# Designing a Minibinder Against a DUF6973 Domain: Lessons from Successive Variants

## The target, its site and the starting point

The target was a DUF6973 domain-containing protein from Flavobacteriaceae, and the sequence used may be one domain of it. Every structure and every outcome described here was computed, not measured at the bench. Whether any of these designs really binds is unknown.

Target sequence: MTILRRIATLNFRELVVLCVIFLRRPFFLLPTYKATHQAVEICNRLYGELHHEDNRTNAFRHALWNYLICKYCLNIAGSQEKSVSWSREITDLHERLSPNEALARRMDLHNNRIGREIFLRFSGSEEQVVLFLQQKTREAIQVVSLEEIEEERENLVFIEKLK

The site was almost entirely helical. Near the start of the target chain, Ile3, Leu4, Ile7 and Ala8 offered a greasy strip flanked by two positive residues, Arg5 and Arg6. A second nonpolar area was formed by Trp65, Ile90, Leu93 and His94, with Arg61 close by. Tyr33, Thr36, His37 and Val40 lined another stretch, next to the acidic residues Glu41 and Glu49.

The binder was an 80-residue minibinder of four helices.

Starting design: SERLREILKSDDMQFFLIAVGAALIAIFKFLAKHSSDPEIAERARRRLEAVVDFLEEVDRVRDPDVDPEELEEIRERLLQ

Backbone model:
């Protein structure tokens, strides 16, 4: 589906939410764009197209994306807490607008949270966090239920098949 | 380029472009139709057209086989 068609088919509630978020935070747009571009570029380089599926590499992408949003928005946000709050807000919106099943959505929200927590606790360069996240991706836990996701605190999670 | 197309086809970049594009289109369309200052309304109209034209070009880059008549119909609808 084209971007133009997706925009033309958004309902009133979705448009209001998008307008409010971006009118309140216009200066976050460029660093959020740069973080998104970088996350996709890194994932494409490391994993090719696999990171678009519900698998371990999807978990890597969600965590890295949130980490980079937090990192790139930090200077404008003025604090780690505000940067984390923005990253959660925009990536929660992404999940709300996605046509995912409940399990897949909860998985993505969990991996998003892990990425934001890594931002708060990890010291090092972008290259170093990528290596760290690659290891967490190898250690990711396969889940089949919402209860299993809720039991994980620090591990990335994935489901074996899309939907 | 192939690298640019791969980035623009990603789910995360598509979401960002949809979200920002939709918000800007809605804002500029409101200003173009409802501003009492004609200079503000005209600038909003130009910005609206620029955003829609940019997104149309992004769609062409993402999918070279996209139906150009489909894009033009959607463009006209969004500019109304």
């Amino acid at each position: 589906m084209t971007i133009l068609r997706r925009i033309a088919t958004l309902n009133f509630r979705e448009l209001v939410v998008l307008c409010v978020i971006f009118l309140r935070r216009p200066f976050f747009l460029l660093p959020t764009y740069k973080a998104t571009h970088q996350a996709v570029e890194i994932c494409n380089r490391l994993y090719g197209e696999l990171h678009h599926e519900d698998n371990r590499t999807n978990a890597f992408r969600h965590a890295l994306w949130n980490y980079l949003i937090c990192k790139y928005c930090l200077n404008i946000a003025g604090s780690q807490e505000k940067s984390v709050s923005w990253s959660r807000e925009i990536t929660d919106l992404h999940e709300r607008l996605s046509p995912n099943e409940a399990l897949a959505r909860r998985m993505d929200l969990h991996n998003n949270r892990i990425g934001r927590e890594i931002f708060l606790r990890f010291s090092g360069s972008e290259e170093q966090v990528v290596l760290f996240l690659q290891q967490k991706t190898r250690e990711a836990i396969q889940v089949v239920s919402l209860e299993e996701i809720e039991e994980e605190r620090e591990n990335l999670v994935f489901i074996e098949k899309l939907k | 380029s192939e690298r640019l197309r791969e980035i623009l086809k990603s789910d995360d970049m598509q979401f960002f472009l949809i979200a920002v594009g939709a918000a800007l289109i809605a804002i500029f369309k409101f200003l173009a139709k409802h501003s009492s200052d004609p200079e503000i309304a005209e600038r909003a109209r130009r910005r609206l057209e620029a955003v829609v034209d940019f997104l149309e070009e992004v769609d062409r880059v993402r999918d070279p086989d996209v139906d150009p008549e489909e894009l033009e119909e959607i463009r006209e609808r969004l500019l109304q």

In the starting model, helix 2 of the binder ran through the middle of the interface. Its Phe15 sat against the target's Trp65, Ile90, Leu93 and His94, and its Phe16 against Thr32 and Tyr33. Helix 1 contributed Arg3, paired with the target's Glu41. Helices 3 and 4 covered the strip around the target's Leu4, with the binder's Asp59 hydrogen-bonded to the backbone there.

Each variant below was built on the incumbent, the best design so far, and compared with it.

## Variant 1: D11E and I74L

After D11E and I74L, the binder was predicted to bind tighter than the incumbent, here the starting design. Both mutations were carried forward.

Residue 11 lay early in helix 2. Asp11 had only grazed the target's His52 and His94, whereas Glu11 formed a salt bridge with the target's Arg61 and rested on His94. In helix 4, Leu74 kept the contacts of Ile74 with the target's Leu4 and Arg5. The longer acid probably helped by reaching a positive partner, but the two mutations were not separated.

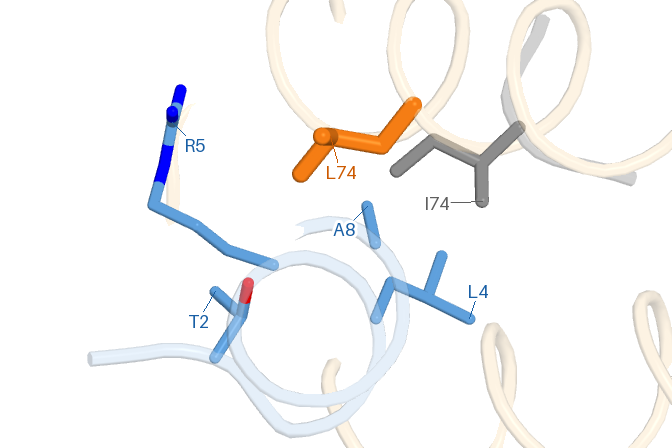
Close-up of I74L, with the old side chain in gray, the new one in orange and the target's Thr2, Leu4, Arg5 and Ala8 in blue. Only one of the repeated predictions is pictured each time, with dashes for its possible hydrogen bonds; the discussion ignores those that don't recur across predictions.

## Variant 2: R3L

R3L, modelled against the target, was a large regression from the incumbent. Arg3 was kept.

In helix 1 of the binder, Arg3 had made a salt bridge with the target's Glu41. Leu3 made no lasting contact with the target at all. The likely reason is charge: leucine could not answer the acid. A new contact between the binder's Leu78 and the target's Ile7, far from the mutation, did not make up for it.

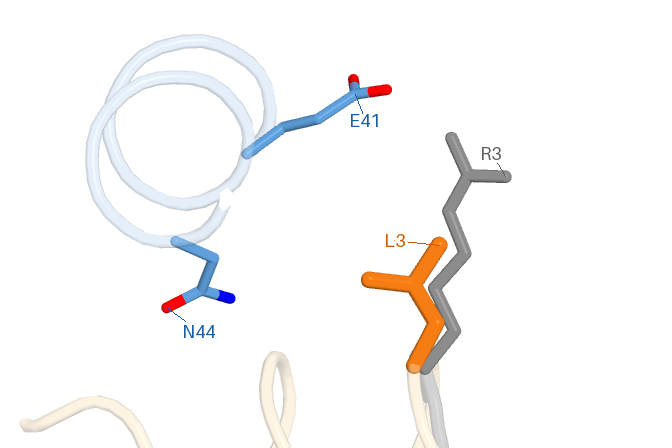
Close-up of R3L beside the target's Glu41 and Asn44.

## Variant 3: F15R and A19G

Bottom line on F15R with A19G: much poorer predicted binding. Neither mutation was kept.

Both residues lay in helix 2. Phe15 had been nestled among the target's Ile90, Leu93 and His94. Arg15 held on to His94 and gained a hydrogen bond to the target's Ser98, but it lost the two aliphatic neighbors. Ala19 had rested on the target's Phe22, and Gly19 made only slight contact there. A charged side chain was probably a poor match for so nonpolar a spot, though the share owed to A19G is unknown.

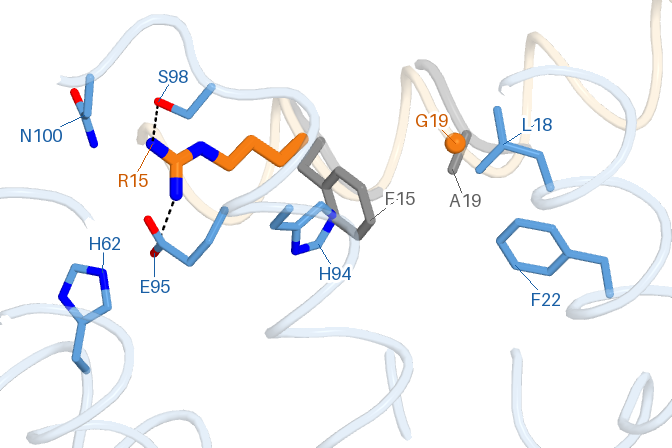
Close-up of F15R and A19G, with the target's Leu18, Phe22, His62, His94, Glu95, Ser98 and Asn100.

## Variant 4: E11N and D59F

In comparison to the incumbent, the binder carrying E11N and D59F showed a large predicted loss of affinity for the target. The incumbent stood.

Glu11 had held the salt bridge with the target's Arg61. Asp59, in helix 3, had touched the target's Thr2 and Ile3 and hydrogen-bonded to the backbone of Ile3 and Leu4. The variant's placement on the target was too uncertain for its new contacts to be read. One plausible inference is that removing two acids cost polar interactions that neither Asn nor Phe could fully replace. The pair was not split.

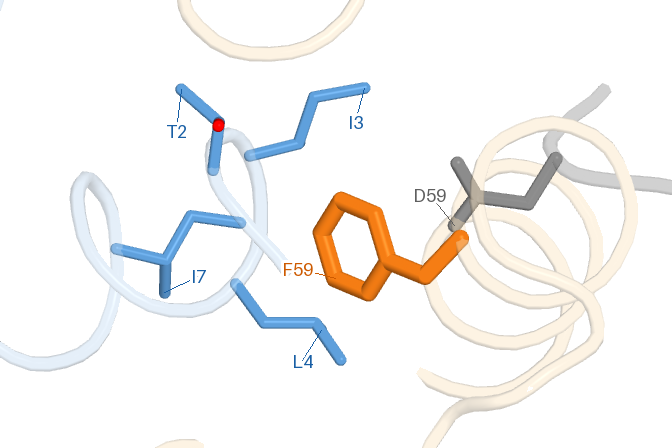
Close-up of D59F near the target's Thr2, Ile3, Leu4 and Ile7.

## Variant 5: F16R

F16R was predicted to be highly unfavorable for binding. Phe16 stayed.

This residue of helix 2 had sat against the target's Leu29 and Tyr33. With arginine there, the model gave no trustworthy placement, so the new contacts cannot be described. Since this was a single mutation, the loss belongs to it. Putting a positive charge where an aromatic ring had met a largely nonpolar surface is the likely cause.

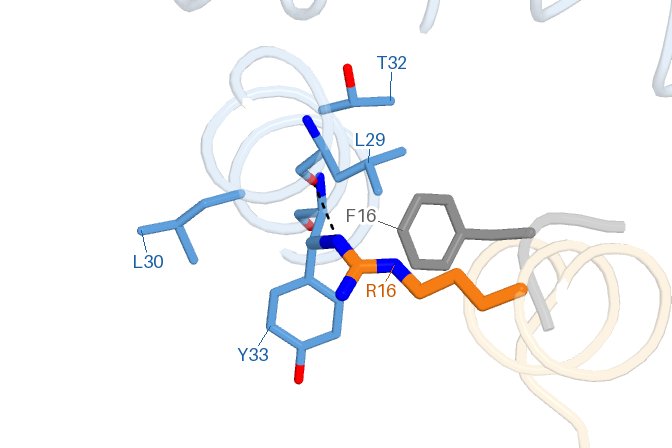
Close-up of F16R, with the target's Leu29, Leu30, Thr32 and Tyr33.

## Variant 6: D59S and L74Q

After D59S and L74Q, the binder was predicted to bind much more loosely. Neither mutation was carried forward.

Ser59 only brushed the target's Thr2, Ile3 and Leu4, and the backbone hydrogen bonds of Asp59 were gone. Gln74 still touched the target's Leu4 and Arg5 and added a hydrogen bond to Thr2. Elsewhere, the binder's Glu11 lost its salt bridge with Arg61, and its Arg77 let go of Ala8. Serine's shorter, uncharged side chain probably served poorly in place of Asp59, but L74Q may have contributed too.

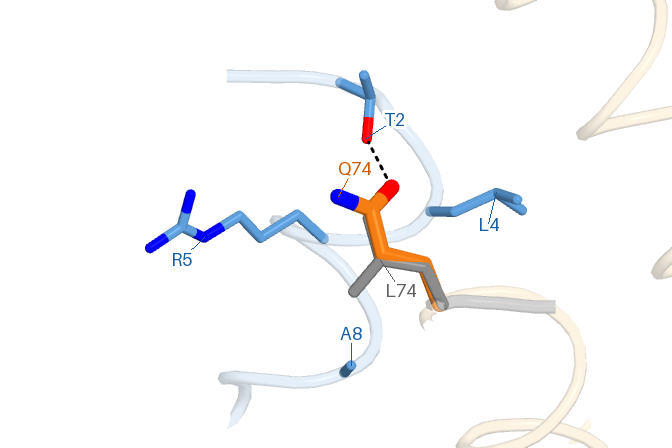
Close-up of L74Q, with the target's Thr2, Leu4, Arg5 and Ala8.

## Variant 7: F15M

F15M, modelled against the target, was a large regression from the incumbent. Phe15 was retained.

Methionine is nonpolar, so this variant asked whether greasiness alone was enough beside the target's Ile90, Leu93 and His94. The prediction said it was not. No dependable placement emerged, so the contacts cannot show why. The missing aromatic ring is the simplest inference, and here no second mutation clouded the result.

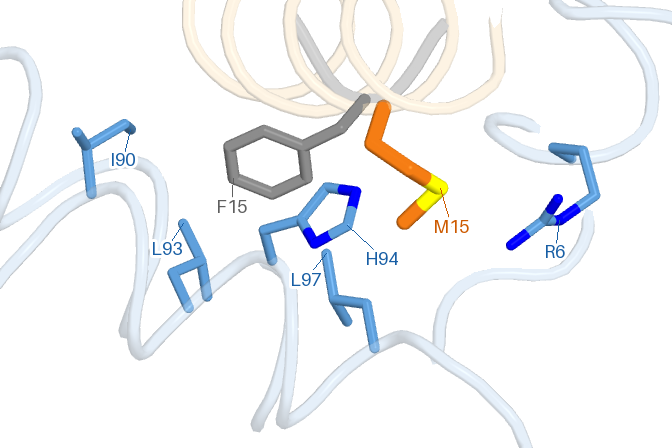
Close-up of F15M, with the target's Arg6, Ile90, Leu93, His94 and Leu97.

## Variant 8: D12P

Bottom line on D12P: improved predicted binding. Pro12 joined the incumbent, alongside Glu11 and Leu74.

Asp12, near the start of helix 2, had formed a salt bridge with the target's Arg61 and touched Trp65. Pro12 gave up that salt bridge but stayed against both residues and added contact with the target's Val40. Leu78 of the binder also reached the target's Ile7. The nonpolar proline probably suited Val40 and Trp65 better than a charged side chain did. The lesson is that a salt bridge in a model is not always worth keeping.

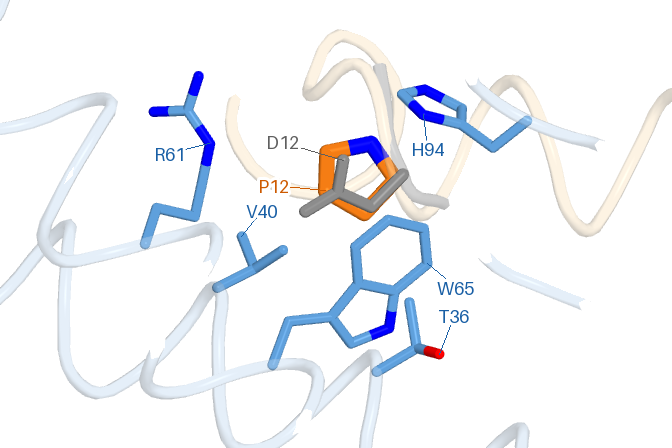
Close-up of D12P, with the target's Thr36, Val40, Arg61, Trp65 and His94.

## Variant 9: L78F

In comparison to the incumbent, the binder carrying L78F showed no real predicted change in affinity for the target. Leu78 remained.

Residue 78 sat near the end of helix 4, against the target's Leu4, Ile7 and Ala8. Phe78 touched the same three residues. Nearby, the binder's Leu55 gained contact with Leu4 while its Glu56 lost it. Swapping one nonpolar side chain for another probably left the character of the contact intact.

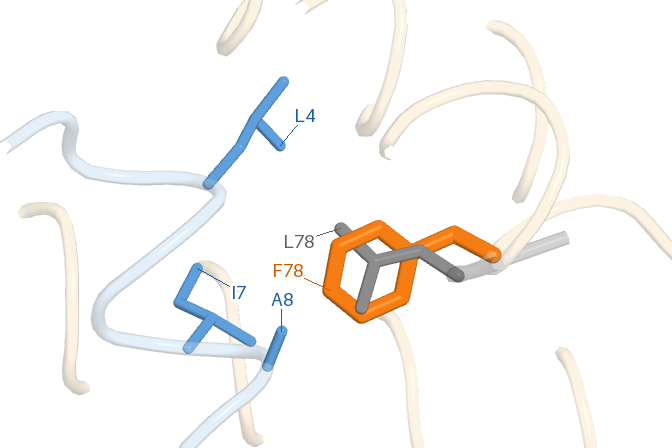
Close-up of L78F against the target's Leu4, Ile7 and Ala8.

## Variant 10: A22G, E56I and V58A

The combination of A22G, E56I and V58A was predicted to be favorable for binding. All three mutations entered the incumbent.

In helix 2, Gly22 had only slight contact with the target's Ile7, Leu10 and Leu15, where Ala22 had rested on Ile7. In helix 3, Ile56 kept the contact of Glu56 with the target's Leu4, and Ala58 lost a faint touch on Ile3. Other binder residues shifted: Lys9 formed a salt bridge with the target's Glu49, Glu11 formed one with Arg6, and Gln14 met Ile3. Some contacts of Ile18, Ile25 and Leu71 disappeared. The new opposite-charge pairs may have helped, but no single mutation can be credited.

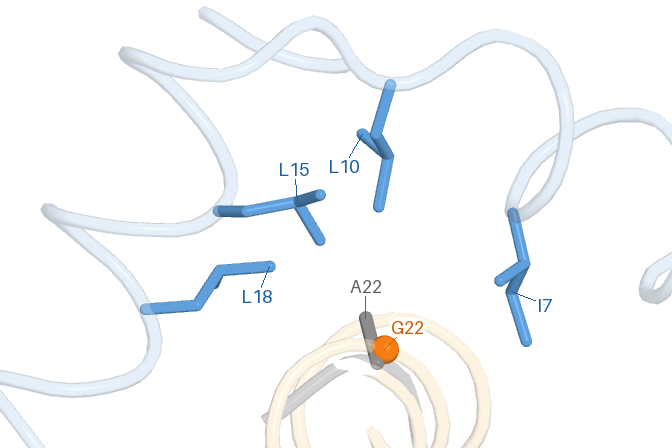
Close-up of A22G, with the target's Ile7, Leu10, Leu15 and Leu18.

## Variant 11: E11K, A19V and R75M

After E11K, A19V and R75M, the binder was predicted to bind much more loosely. The incumbent was unchanged.

Glu11 had by now paired with the target's Arg6 and hydrogen-bonded to His94. Lys11 merely grazed His94. Val19 moved from the target's Phe22 to Leu18, and residue 75 in helix 4 had little contact with the target's Leu4 either way. Reversing the charge at position 11, close to Arg6, is the likeliest source of trouble, although three mutations came together.

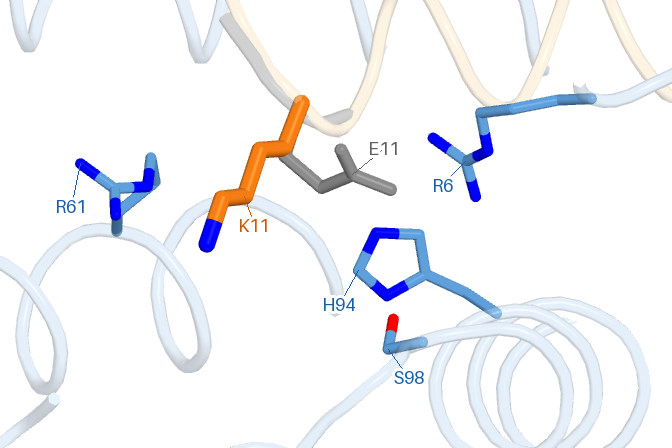
Close-up of E11K, with the target's Arg6, Arg61, His94 and Ser98.

## Variant 12: E11D and A19E

E11D with A19E, modelled against the target, was a large regression from the incumbent. Neither mutation was adopted.

Asp11 lost steady contact with the target altogether. Glu19 touched the target's Leu18, Leu93 and His94 and hydrogen-bonded to His94, yet Phe15 of the binder lost its contact with Trp65. A charged residue among nonpolar neighbors may have been costly at position 19, and the shorter acid at position 11 may also have hurt. The variant does not divide the blame.

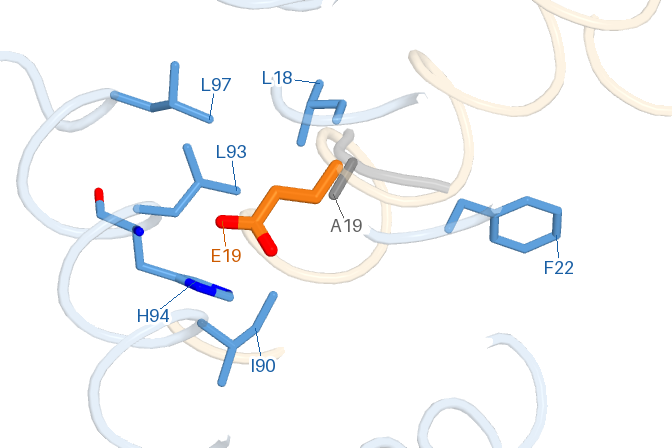
Close-up of A19E, with the target's Leu18, Phe22, Ile90, Leu93, His94 and Leu97.

## Variant 13: E11D, P12D and L74I

Bottom line on E11D, P12D and L74I: poorer predicted binding. The incumbent kept Glu11, Pro12 and Leu74.

This variant restored the starting residues at three positions. Asp11 just grazed the target's His94, without the salt bridge to Arg6. Asp12 regained its salt bridge with the target's Arg61 but lost Val40, and Ile74 touched the same residues as Leu74. The result agreed with Variants 1 and 8. Aspartate's shorter reach at position 11 may be part of the reason, but the three effects were not separated.

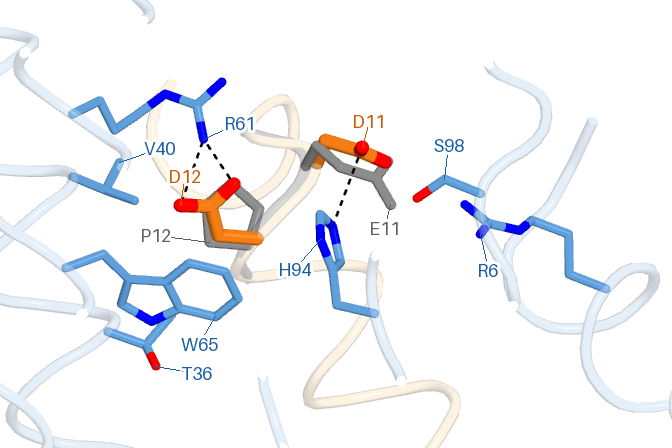
Close-up of P12D and E11D, with the target's Arg6, Thr36, Val40, Arg61, Trp65, His94 and Ser98.

## Variant 14: L71A and L74F

In comparison to the incumbent, the binder carrying L71A and L74F showed a predicted loss of affinity for the target. Both leucines were kept.

In helix 4, Ala71 hardly reached the target's Leu4, which Leu71 had covered. Phe74 kept Leu4 and Arg5 and added Ala8. Around them, the binder's Leu55 lost Leu4 and its Glu70 lost some contact with Arg5. The smaller alanine probably left Leu4 less well covered, though L74F cannot be cleared.

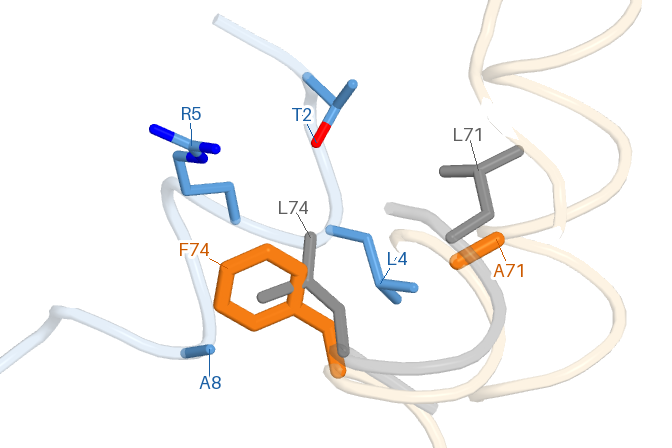
Close-up of L74F and L71A, with the target's Thr2, Leu4, Arg5 and Ala8.

## Variant 15: F15Y and L71R

F15Y with L71R was predicted to be highly unfavorable for binding. The incumbent stayed as it was.

Phe15 had touched the target's Trp65, Ile90, Leu93, His94 and Leu97, and Leu71 had touched Leu4. The variant had no reliable placement of its own, so its contacts remain unknown. Both mutations brought polarity to nonpolar surroundings: a hydroxyl at position 15 and a positive charge at position 71. Either could have been responsible.

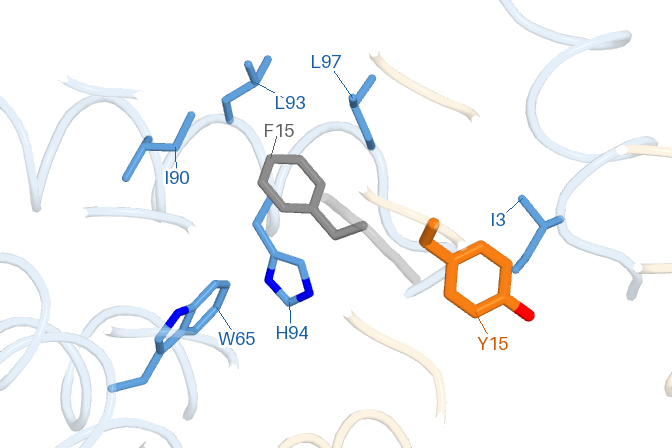
Close-up of F15Y, laid onto the earlier design's pose, with the target's Ile3, Trp65, Ile90, Leu93, His94 and Leu97.

## Variant 16: E73R

After E73R, the binder was predicted to bind about as before. Glu73 was kept.

Glu73, in helix 4, had made only slight contact with the target's Arg5. Arg73 placed a like charge near it, and the binder's Glu70 lost some of its contact with Arg5. On charge alone a penalty might have been expected. The position probably contributed too little for the change to matter.

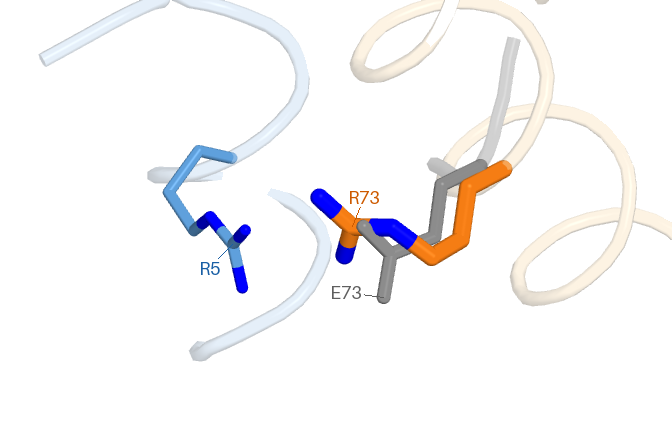
Close-up of E73R near the target's Arg5.

## Variant 17: L78F

L78F, modelled against the target, was no real change from the incumbent. Leu78 stayed.

This was the mutation of Variant 9, repeated on a later incumbent. Phe78 covered the target's Leu4 and Ala8, as Leu78 had, and added Ile7, while the binder's Arg77 lost its hydrogen bond to the backbone of Ala8. The same inference held: one nonpolar side chain stood in for another.

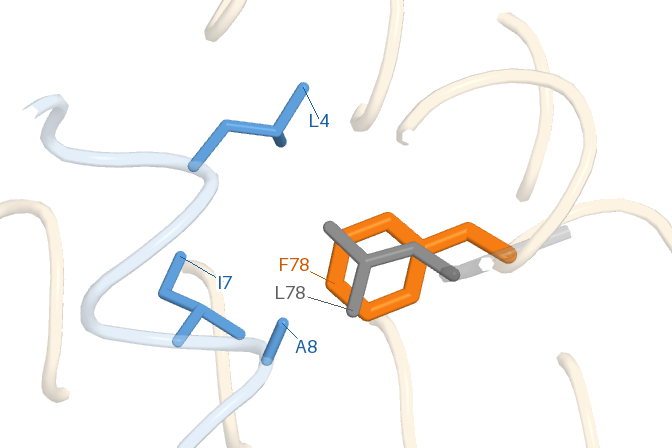
Close-up of L78F on the later design, with the target's Leu4, Ile7 and Ala8.

## Variant 18: L78R

Bottom line on L78R: poorer predicted binding. Leu78 was retained.

Arg78 only skimmed the target's Leu4 and Ala8. The binder's Glu70 lost some contact with Arg5, and its Arg77 again lost the hydrogen bond to Ala8. That last loss also occurred with L78F, which was neutral, so it probably was not decisive. A charged side chain was likely the wrong partner for this greasy patch.

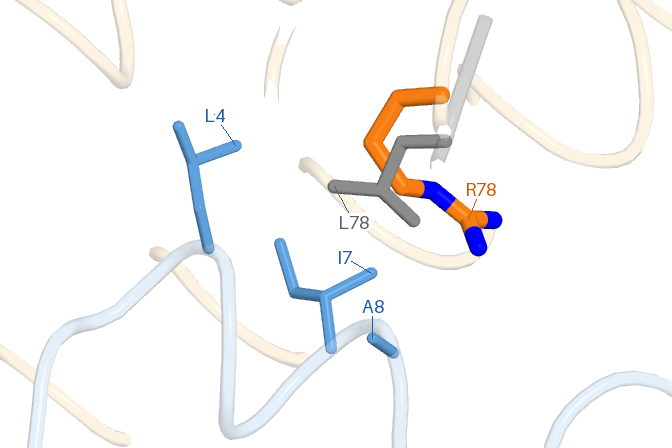
Close-up of L78R, with the target's Leu4, Ile7 and Ala8.

## The final design

The best design overall was the incumbent from Variant 10. It carried D11E, D12P, A22G, E56I, V58A and I74L, and it was predicted to bind far better than the starting design, with a confidently modelled interface.

Final design: SERLREILKSEPMQFFLIAVGGALIAIFKFLAKHSSDPEIAERARRRLEAVVDFLIEADRVRDPDVDPEELEELRERLLQ

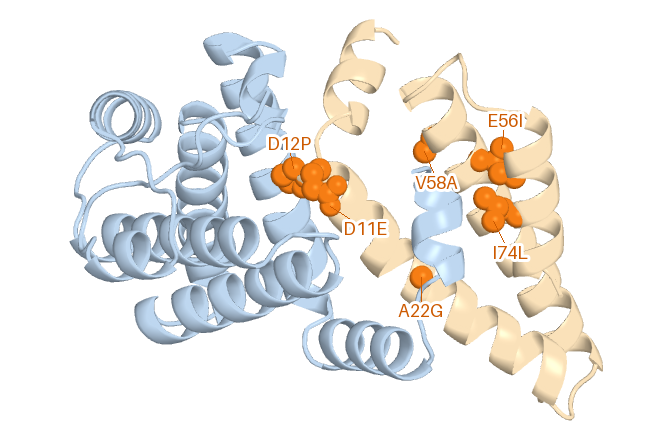
The whole final complex, with the target in pale blue, the binder in pale orange and the side chains that differ from the start as orange spheres.

## What this target wants from a binder

The predictions favored phenylalanine at binder position 15, against the target's Trp65, Ile90, Leu93 and His94. Methionine alone failed there, and arginine and tyrosine failed in combinations. They also favored Phe16 near Tyr33 over arginine, the only alternative tried.

Charge mattered where a partner was within reach. Arg3 was favored opposite the target's Glu41. Glu11 was favored near Arg6, Arg61 and His94, although Asp, Asn and Lys were tested there only alongside other mutations. Asp59 was favored at the backbone of Ile3 and Leu4, with the same caution. At position 12, proline beat aspartate on its own, despite the lost salt bridge.

Over the target's Leu4 and Ala8, the predictions favored a nonpolar residue at position 78, where leucine and phenylalanine were equivalent and arginine was worse. Leucine looked best at positions 71 and 74, and alanine at 19, but those alternatives never appeared alone. Position 73 tolerated a reversed charge.

The predictions advised against placing charge on the greasy patches, trimming side chains that cover them, or trusting a new hydrogen bond to repay lost nonpolar contact.